# Questions for a nanobody on the RNA polymerase alpha subunit

The target is the DNA-directed RNA polymerase subunit alpha from Planctomycetota, possibly one domain of it.

Target sequence: MARTRIPLDQQWVAEQKKTRMLASAVAELELDVRTVNGLEEAGVLYVSELIELTRAELDRIPNFGSKSVERIIQVLGEHGLALRSSWSSPAR

Starting nanobody: EVQLVESGGGTVQPGGSLRLSCEVSGTDFRIFMAGWDRQAPGKQRELVATIFNNGFAFYADSVKGRFAISRDKDKNTVYLEMNNLKPEDTAVYYCDVKWRYPGGIPAQTSWGQGTQVTVSS

Here is the predicted structure of the unmutated complex.
């Protein structure tokens, strides 16, 4: 007799992990200390804030190397996240 | 939710100055990054200036030395001072802010409707 269940458990777990990651500090990402310090000095403290930046905005942080940006993109991708793809137009 | 009200645009002669303002209003929000973009007719939108929460400012090469971005955290207002304006600065200028609620998980970007700057010879 089949139980009511459970094909949604894996989806629910994945959504909880993503929500938890968005609430995490950028220091909890697997980034080197220099990269974390650069983000924090710019005032980007949480993953939810980080993913609101475009690549271009991230590139503009002072003393921030292009390898740091690429590592951030890679680490976000490992968690199913991405930087904002482009400046969103206010057009309707 | 936040609302942005842009002001300060207009028509000016080459070499003139304008100051754009972007007043941000709402309840219990915190801005962590702000900027100005512009779009001229027939061109792609381009970033003009960015200000980070710690006060660092970035400028596009085309405006460096002529424009200055600043924030008044007490008034939640972002400014763009534009000096030595040139015809190629003619565009609609858009303010955008990246903000979040305290304790809220998703951050958001809000933008204004834009303000027209026209530099005519």
């Amino acid at each position: 007799m089949a139980r009511t269940r459970i094909p949604l458990d894996q989806q629910w777990v994945a959504e909880q992990k993503k929500t938890r990651m968005l609430a995490s500090a950028v220091a909890e990402l697997e980034l080197d200390v220099r990269t974390v310090n650069g983000l924090e000095e710019a005032g980007v403290l949480y993953v939810s804030e980080l993913i609101e930046l475009t690549r271009a905005e991230l590139d503009r942080i002072p003393n921030f190397g292009s390898k740091s940006v690429e590592r951030i993109i890679q680490v976000l991708g490992e968690h199913g996240l991405a930087l904002r793809s482009s400046w969103s137009s206010p057009a309707r | 939710e936040v609302q942005l009200v842009e002001s300060g645009g207009g028509t000016v002669q080459p070499g003139g100055s304008l100051r754009l303002s972007c007043e941000v209003s709402g309840t219990d929000f915190r801005i962590f990054m702000a900027g100005w973009d512009r779009q001229a007719p027939g061109k792609q939108r381009e970033l003009v200036a960015t200000i980070f929460n710690n006060g660092f400012a970035f400028y596009a090469d085309s405006v460096k030395g002529r424009f200055a971005i600043s924030r008044d955290k007490d008034k939640n207002t972002v400014y763009l001072e534009m000096n030595n304006l040139k015809p190629e600065d003619t565009a609609v200028y858009y303010c955008d802010v990246k903000w979040r609620y305290p304790g809220g998980i998703p951050a958001q970007t809000s933008w204004g409707q834009g303000t027209q700057v026209t530099v005519s010879s």

Every structure and every change in binding described here comes from a prediction model's view of the interface; nothing was measured in the lab.

## 1. F52L with I105L

What happens when two greasy side chains of the nanobody are swapped for leucine? F52, in CDR2, lies against the target's A42, R60 and I61. I105, in CDR3, makes only a marginal contact with the target's S48. The mutant carries F52L and I105L together.

Predicted affinity is lower, so the starting design remains the best design so far. The model does not settle on a placement for this mutant, so its new contacts cannot be read. Leucine keeps the greasy character of F52 but lacks its flat aromatic ring, which may matter beside R60 and I61. With two substitutions made at once, the blame cannot be divided.

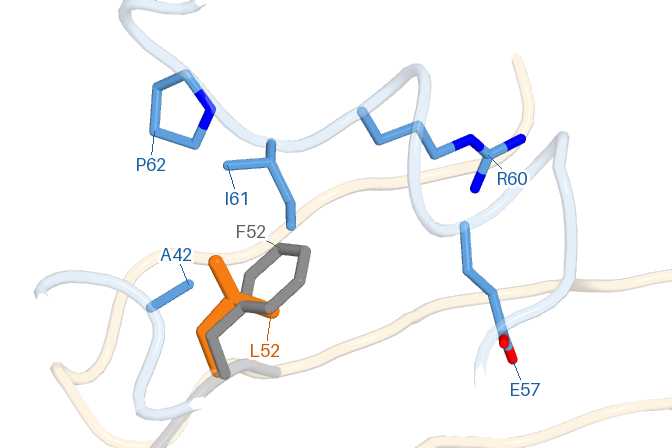
Close-up of F52L, with the old side chain in gray, the new one in orange and the target's A42, E57, R60, I61 and P62 in blue. The close-ups each come from a single predicted structure, whose polar contacts are dashed; the text follows the consensus of the predictions, so the two can differ.

## 2. F52W with A107R

If an aromatic ring is kept at position 52, does a larger one serve? This mutant pairs F52W with A107R. F52 still covers the target's A42, R60 and I61, while A107, a small CDR3 residue, sits against the target's E49.

The mutant comes out far behind in the prediction and is set aside. Again no placement is reliable enough to show what W52 or R107 would touch. An arginine near E49 might look attractive on charge alone, but it is far bulkier than alanine, and crowding is one possible reason for the drop. The pair does not reveal which substitution does the harm.

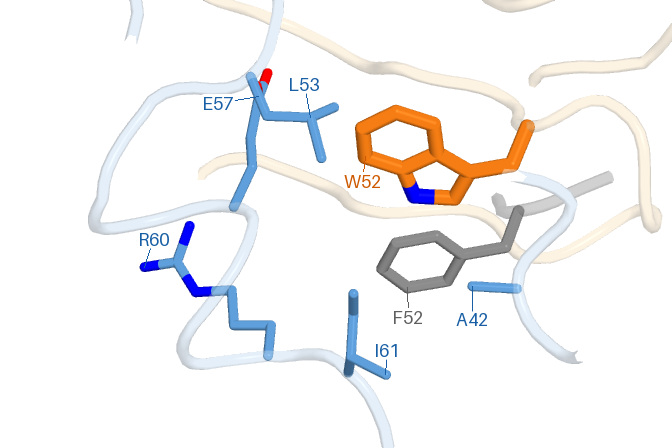
Close-up of F52W, with the target's A42, L53, E57, R60 and I61 drawn.

## 3. P106M with Q108M

Can two CDR3 residues at the edge of the contact be improved? P106 just grazes the target's S48, and Q108 does the same to the target's E52. The substitutions are P106M and Q108M, tried together.

This mutant comes out ahead in the prediction, and both methionines are carried forward in the best design so far. The contacts hardly change: M106 now grazes the target's L22 as well as S48, and M108 still only brushes E52. Such small differences do not explain the gain, and neither methionine can be credited on its own.

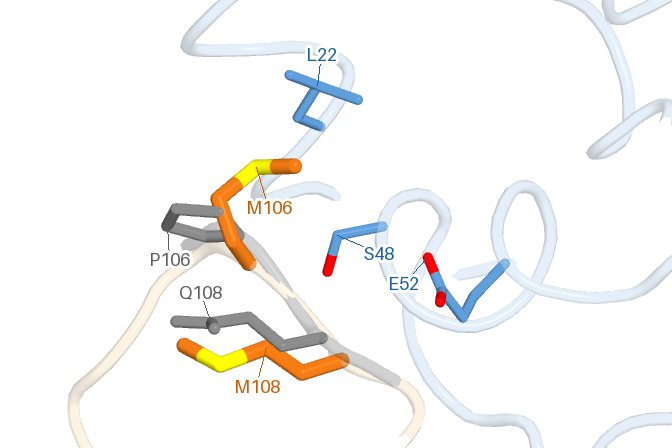
Close-up of P106M and Q108M, with the target's L22, S48 and E52 drawn.

## 4. F58Y with R100L

Does R100 need its charge? This CDR3 arginine touches the target's Y46 and E49 and forms a salt bridge with E49. R100L removes the charge, while F58Y adds a hydroxyl to a CDR2 ring that rests on the target's R60.

Predicted affinity is much lower, and the best design so far stays as it was. Y58 still rests on R60, but L100 keeps only a contact with E49, without the salt bridge. Nearby, I105 gains a contact with the target's T19 and A107 loses its contact with E49. The likely reason is that leucine offers an acidic residue no polar or charged partner, although F58Y was changed at the same time.

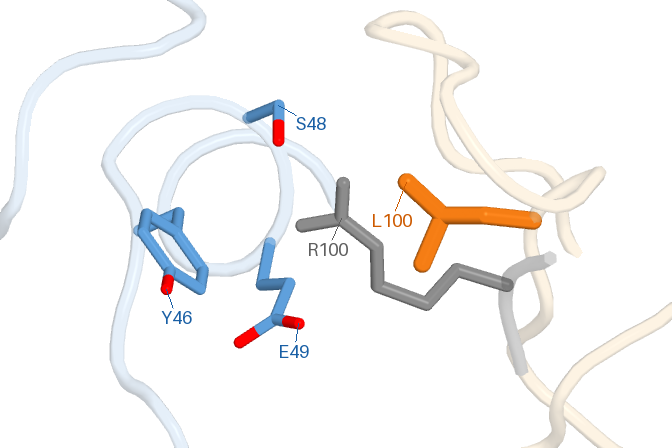
Close-up of R100L, with the target's Y46, S48 and E49 drawn.

## 5. F52L with F58Y

How does leucine at position 52 fare when its companion is F58Y? Before the change, F52 covers the target's A42, R60 and I61, and F58 rests on R60.

The mutant falls behind in the prediction, and neither substitution is kept. This time the contacts can be read: L52 holds on to A42 and I61 but no longer reaches R60, while Y58 rests on R60 just as F58 did. The loss of the aromatic ring at 52 is a plausible cause, but the pair alone cannot prove it.

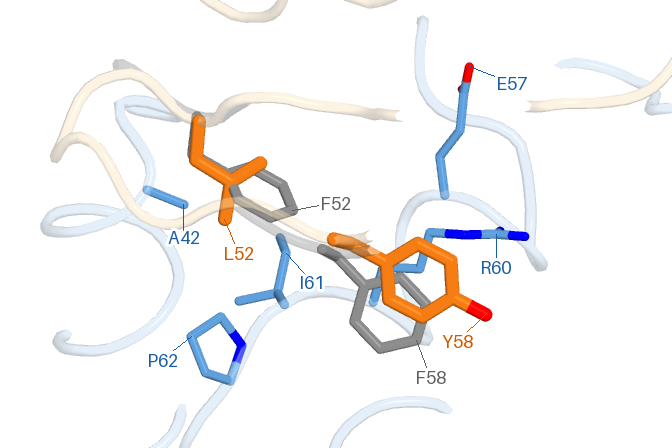
Close-up of F52L and F58Y, with the target's A42, E57, R60, I61 and P62 drawn.

## 6. M33N with F56Y

What if the nanobody's greasy contacts are made more polar? M33, in CDR1, touches the target's L53 and E57. F56, in CDR2, lies against the target's P62. The mutant combines M33N and F56Y.

Predicted affinity drops by a large margin, and the best design so far is unchanged. The model gives no dependable placement, so there are no new contacts to compare. Asparagine is a poor match for a greasy residue such as L53, which may account for part of the fall. How much F56Y contributes stays open.

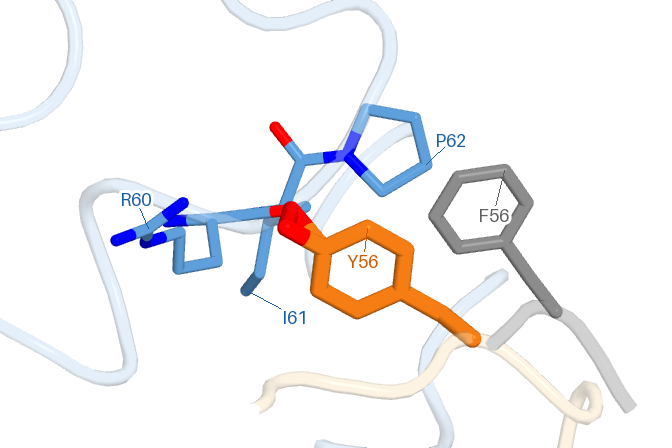
Close-up of F56Y, with the target's R60, I61 and P62 drawn.

## 7. R30L with R100L

Two of the nanobody's arginines, R30 in CDR1 and R100 in CDR3, form salt bridges with the same target residue, E49. R100 also touches the target's Y46. What happens when both become leucine, through R30L and R100L?

The mutant lands far behind in the prediction and is not carried forward. Its placement is too uncertain for contacts to be described. The probable reason is that E49 is left without either of its positive partners. Because both arginines go at once, their separate importance cannot be judged here.

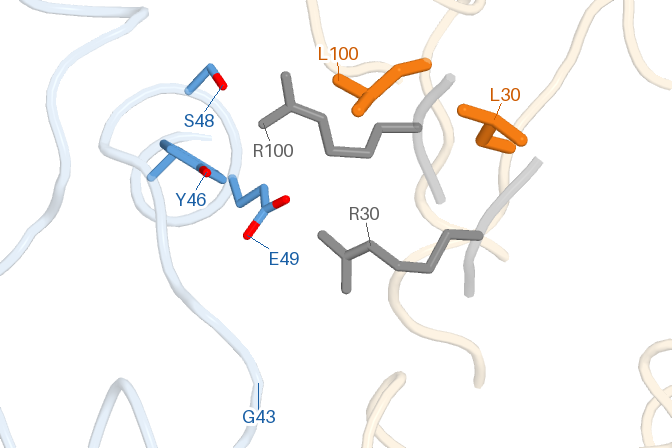
Close-up of R100L and R30L, with the target's G43, Y46, S48 and E49 drawn.

## 8. F52Y with F58Y

Would tyrosine suit position 52, where F52 covers the target's A42, R60 and I61? Here F52Y is joined by F58Y, the substitution at the ring resting on R60.

Predicted affinity is higher, and both tyrosines enter the best design so far. Y52 keeps A42 and I61, gives up R60, and its side chain gains a hydrogen bond to the backbone of the target's E57. Y58 stays on R60. Elsewhere, F32 reaches the target's E52 and N54 touches A42, while D96 is no longer close to the like-charged E57; L47 loses R60 and I105 loses L22.

Compared with the earlier mutant that joined F52L to the same F58Y, only residue 52 differs, so tyrosine is predicted to be the better choice there. An aromatic ring with a polar group probably suits this mixed surface.

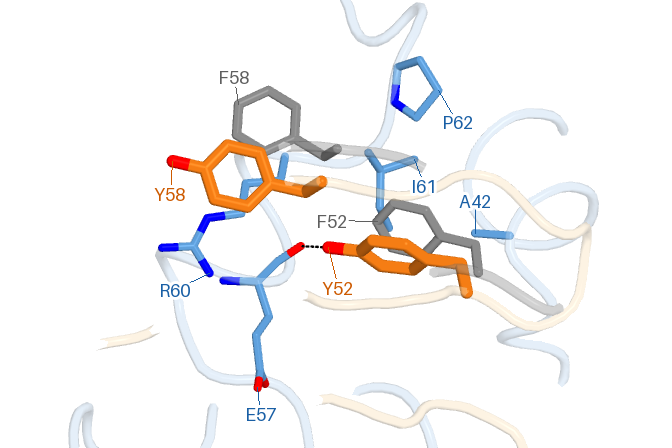
Close-up of F52Y and F58Y, with the target's A42, E57, R60, I61 and P62 drawn.

## 9. R100S

Can a small polar residue replace R100, which touches the target's Y46 and E49 and forms a salt bridge with E49? In this mutant R100S is the only substitution, so any change in the prediction belongs to it.

It comes out ahead, and S100 joins the best design so far. The serine loses Y46 and the salt bridge but keeps E49 through contact and a hydrogen bond. Around it, F32 now touches the target's L53, the backbone of G104 hydrogen-bonds to S48, and A107 reaches S48 while leaving E52. I105 loses A23. It seems that a compact polar side chain is enough for E49 at this position.

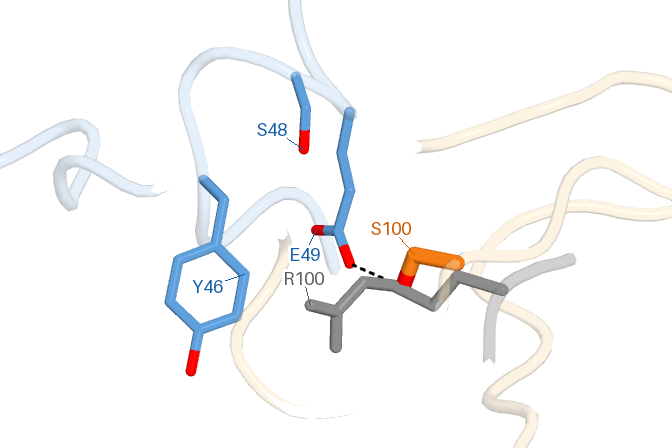
Close-up of R100S, with the target's Y46, S48 and E49 drawn.

## 10. K98T with A107M

How much rests on K98? This CDR3 lysine touches the target's E52 and L53, its side chain hydrogen-bonds to the backbone of E52, and it forms a salt bridge with E57, though it also sits near the like-charged R84. K98T is combined with A107M, which changes the small residue beside the target's S48 and E49.

The mutant is predicted to bind far more weakly, and the best design so far holds. No trustworthy placement emerges. Threonine carries no charge, so it cannot replace the salt bridge with E57, a likely part of the loss. The larger side chain at 107 may also contribute.

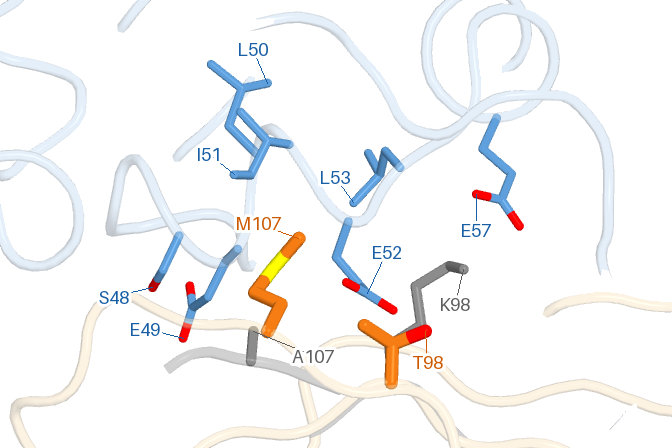
Close-up of K98T and A107M, laid onto the earlier design's pose, with the target's S48, E49, L50, I51, E52, L53 and E57 drawn.

## 11. F32R with Y52R

With several acids on the target, would extra positive charge help? F32, in CDR1, touches the target's E49, E52 and L53. Y52 touches I61 and hydrogen-bonds to the backbone of E57. The substitutions are F32R and Y52R.

Predicted affinity is far lower, and neither arginine is kept. The model cannot place the mutant with confidence. Two aromatic rings that cover greasy as well as acidic residues have been lost, and charge probably does not make up for them. Which arginine costs more is unknown.

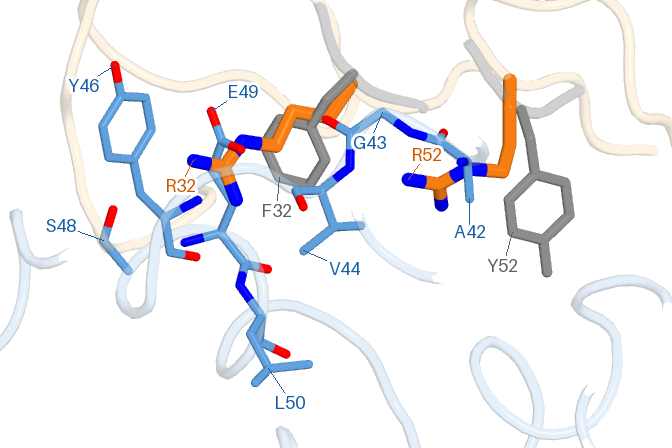
Close-up of Y52R and F32R, laid onto the earlier design's pose, with the target's A42, G43, V44, Y46, S48, E49 and L50 drawn.

## 12. N53D with T109D

What does negative charge do at the two ends of the interface? N53, in CDR2, touches the target's G43 and shares a backbone-to-backbone hydrogen bond with A42. T109, in CDR3, hydrogen-bonds to the target's E52, partly through its backbone. The mutant carries N53D and T109D.

The prediction puts it level with the best design so far, which therefore stays in place. D53 keeps both of N53's contacts. D109 trades E52 for a contact and salt bridge with the target's R84. Further off, D37 gains a salt bridge with R92, D96 touches R92, L47 touches A91, and W111 loses P90. New salt bridges may simply offset the lost hydrogen bonds.

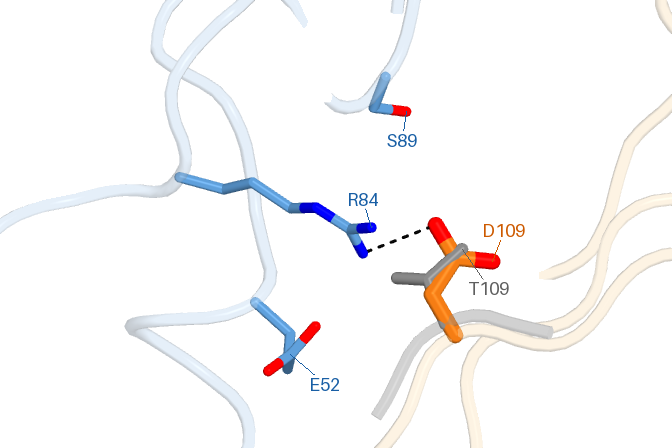
Close-up of T109D, with the target's E52, R84 and S89 drawn.

## 13. Y52W

Is the hydroxyl of Y52 worth more than a larger ring? Y52 touches the target's I61 and hydrogen-bonds to the backbone of E57. Y52W is tried alone.

The two designs are predicted to be about equal, so Y52 is retained. W52 spreads over the target's A42, V44, L53 and I61 but gives up the hydrogen bond. F32 and M33 both lose L53, and N53 loses G43. The wider greasy contact probably balances what is lost.

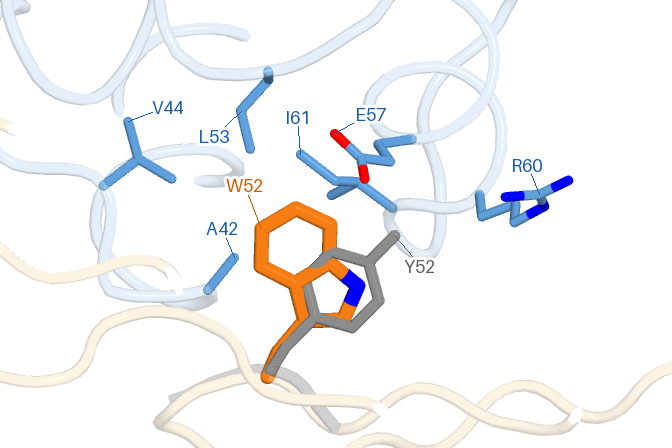
Close-up of Y52W, with the target's A42, V44, L53, E57, R60 and I61 drawn.

## 14. F32I with N53K

Does position 32 need a ring, or will any greasy side chain do? F32 touches the target's E49, E52 and L53. F32I is paired with N53K, at the residue that contacts G43 and shares the backbone hydrogen bond with A42.

This mutant comes out behind, and the best design so far is unchanged. I32 keeps only E49, while K53 retains both of N53's contacts. A107 gains E52 and loses S48. Isoleucine is smaller than phenylalanine and has no ring, which probably explains its shorter reach, though N53K may also play a part.

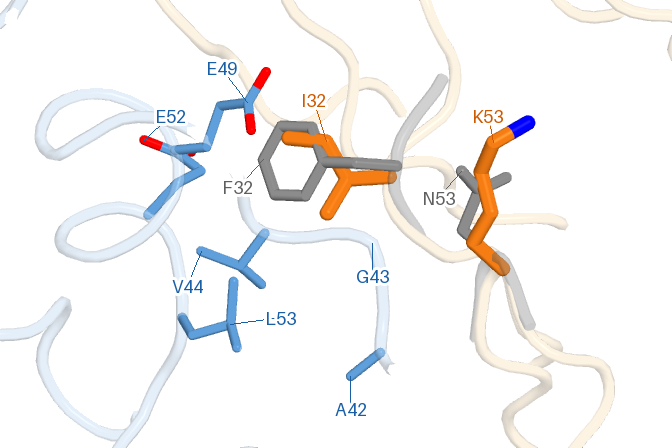
Close-up of F32I and N53K, with the target's A42, G43, V44, E49, E52 and L53 drawn.

## 15. Y58R with S100R

What if arginine returns at position 100 and another is placed at 58? S100 touches the target's E49 and hydrogen-bonds to it, while Y58 rests on R60. The substitutions are Y58R and S100R.

Predicted affinity is much lower, and both are rejected. R100 recovers Y46 and the salt bridge with E49. R58 still touches R60, with a side-chain hydrogen bond to its backbone. But R30 loses its salt bridge with E49, its hydrogen bond to the backbone of G43 and its contact with L45. D96 is again near the like-charged E57, while L47 gains R60 and Y52 gains A42. Setting one arginine against another at R60 is a likely handicap, though the two changes cannot be separated.

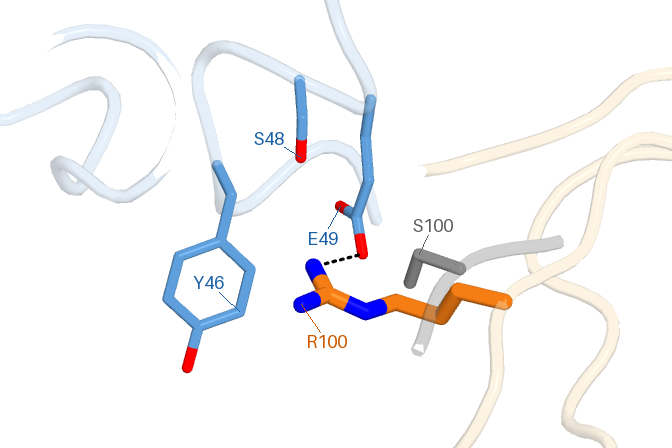
Close-up of S100R, with the target's Y46, S48 and E49 drawn.

## 16. F32K with F56Y

Could lysine at position 32 make use of the target's E49 and E52, which F32 touches along with L53? F32K comes with F56Y, at the CDR2 ring lying against the target's P62.

The mutant comes out far behind in the prediction, leaving the best design so far as it was. Its placement is unreliable, so no new contacts can be claimed. Lysine has charge but no aromatic ring, and attraction to the acids probably does not replace the contact F32 makes. The share due to F56Y is unknown.

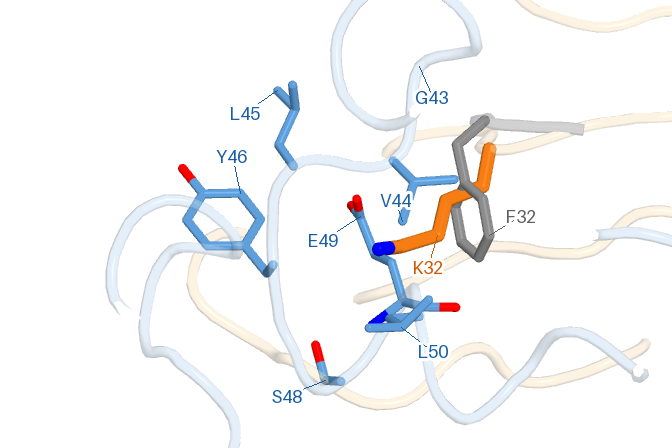
Close-up of F32K, laid onto the earlier design's pose, with the target's G43, V44, L45, Y46, S48, E49 and L50 drawn.

## Which design finishes best?

The overall best is the mutant reached with R100S, which also carries F52Y, F58Y, P106M and Q108M. Its predicted affinity is far higher than that of the starting design.

Final nanobody: EVQLVESGGGTVQPGGSLRLSCEVSGTDFRIFMAGWDRQAPGKQRELVATIYNNGFAYYADSVKGRFAISRDKDKNTVYLEMNNLKPEDTAVYYCDVKWSYPGGIMAMTSWGQGTQVTVSS

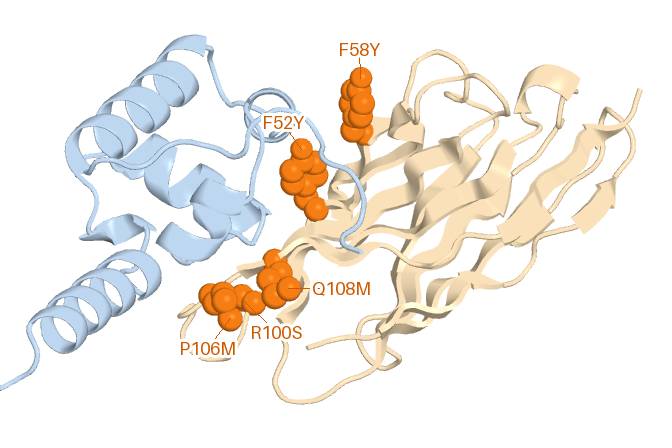
The whole final complex, with the target in pale blue, the nanobody in pale orange and the side chains that differ from the start as orange spheres.

## What does this target want from a binder?

The predictions favor an aromatic ring at position 52, over A42 and I61. Tyrosine and tryptophan come out level when compared directly, while leucine trails tyrosine when all else is equal. Arginine fell far behind, but only alongside F32R.

At position 32 they favor keeping phenylalanine against E49, E52 and L53. Isoleucine, lysine and arginine all came out behind, each with a companion change, so the acids nearby are not a reason to put a positive charge there.

Facing E49, position 100 is predicted to do best with a small polar residue. Serine beats arginine in a clean comparison, and leucine fell far behind in both of its pairings. R30 also appears worth keeping for its own salt bridge with E49.

K98, which joins E52, L53 and E57, is best left as lysine, and A107 is best left small. M33 and F56 also look safer unchanged. All four warnings rest on paired substitutions, so they are cautions, not proofs.

Tyrosine at 58 is acceptable against R60, while arginine there is a risk. Positions 53 and 109 seem more tolerant: the two aspartates together changed little. The methionines at 106 and 108 helped as a pair, for reasons the contacts do not show.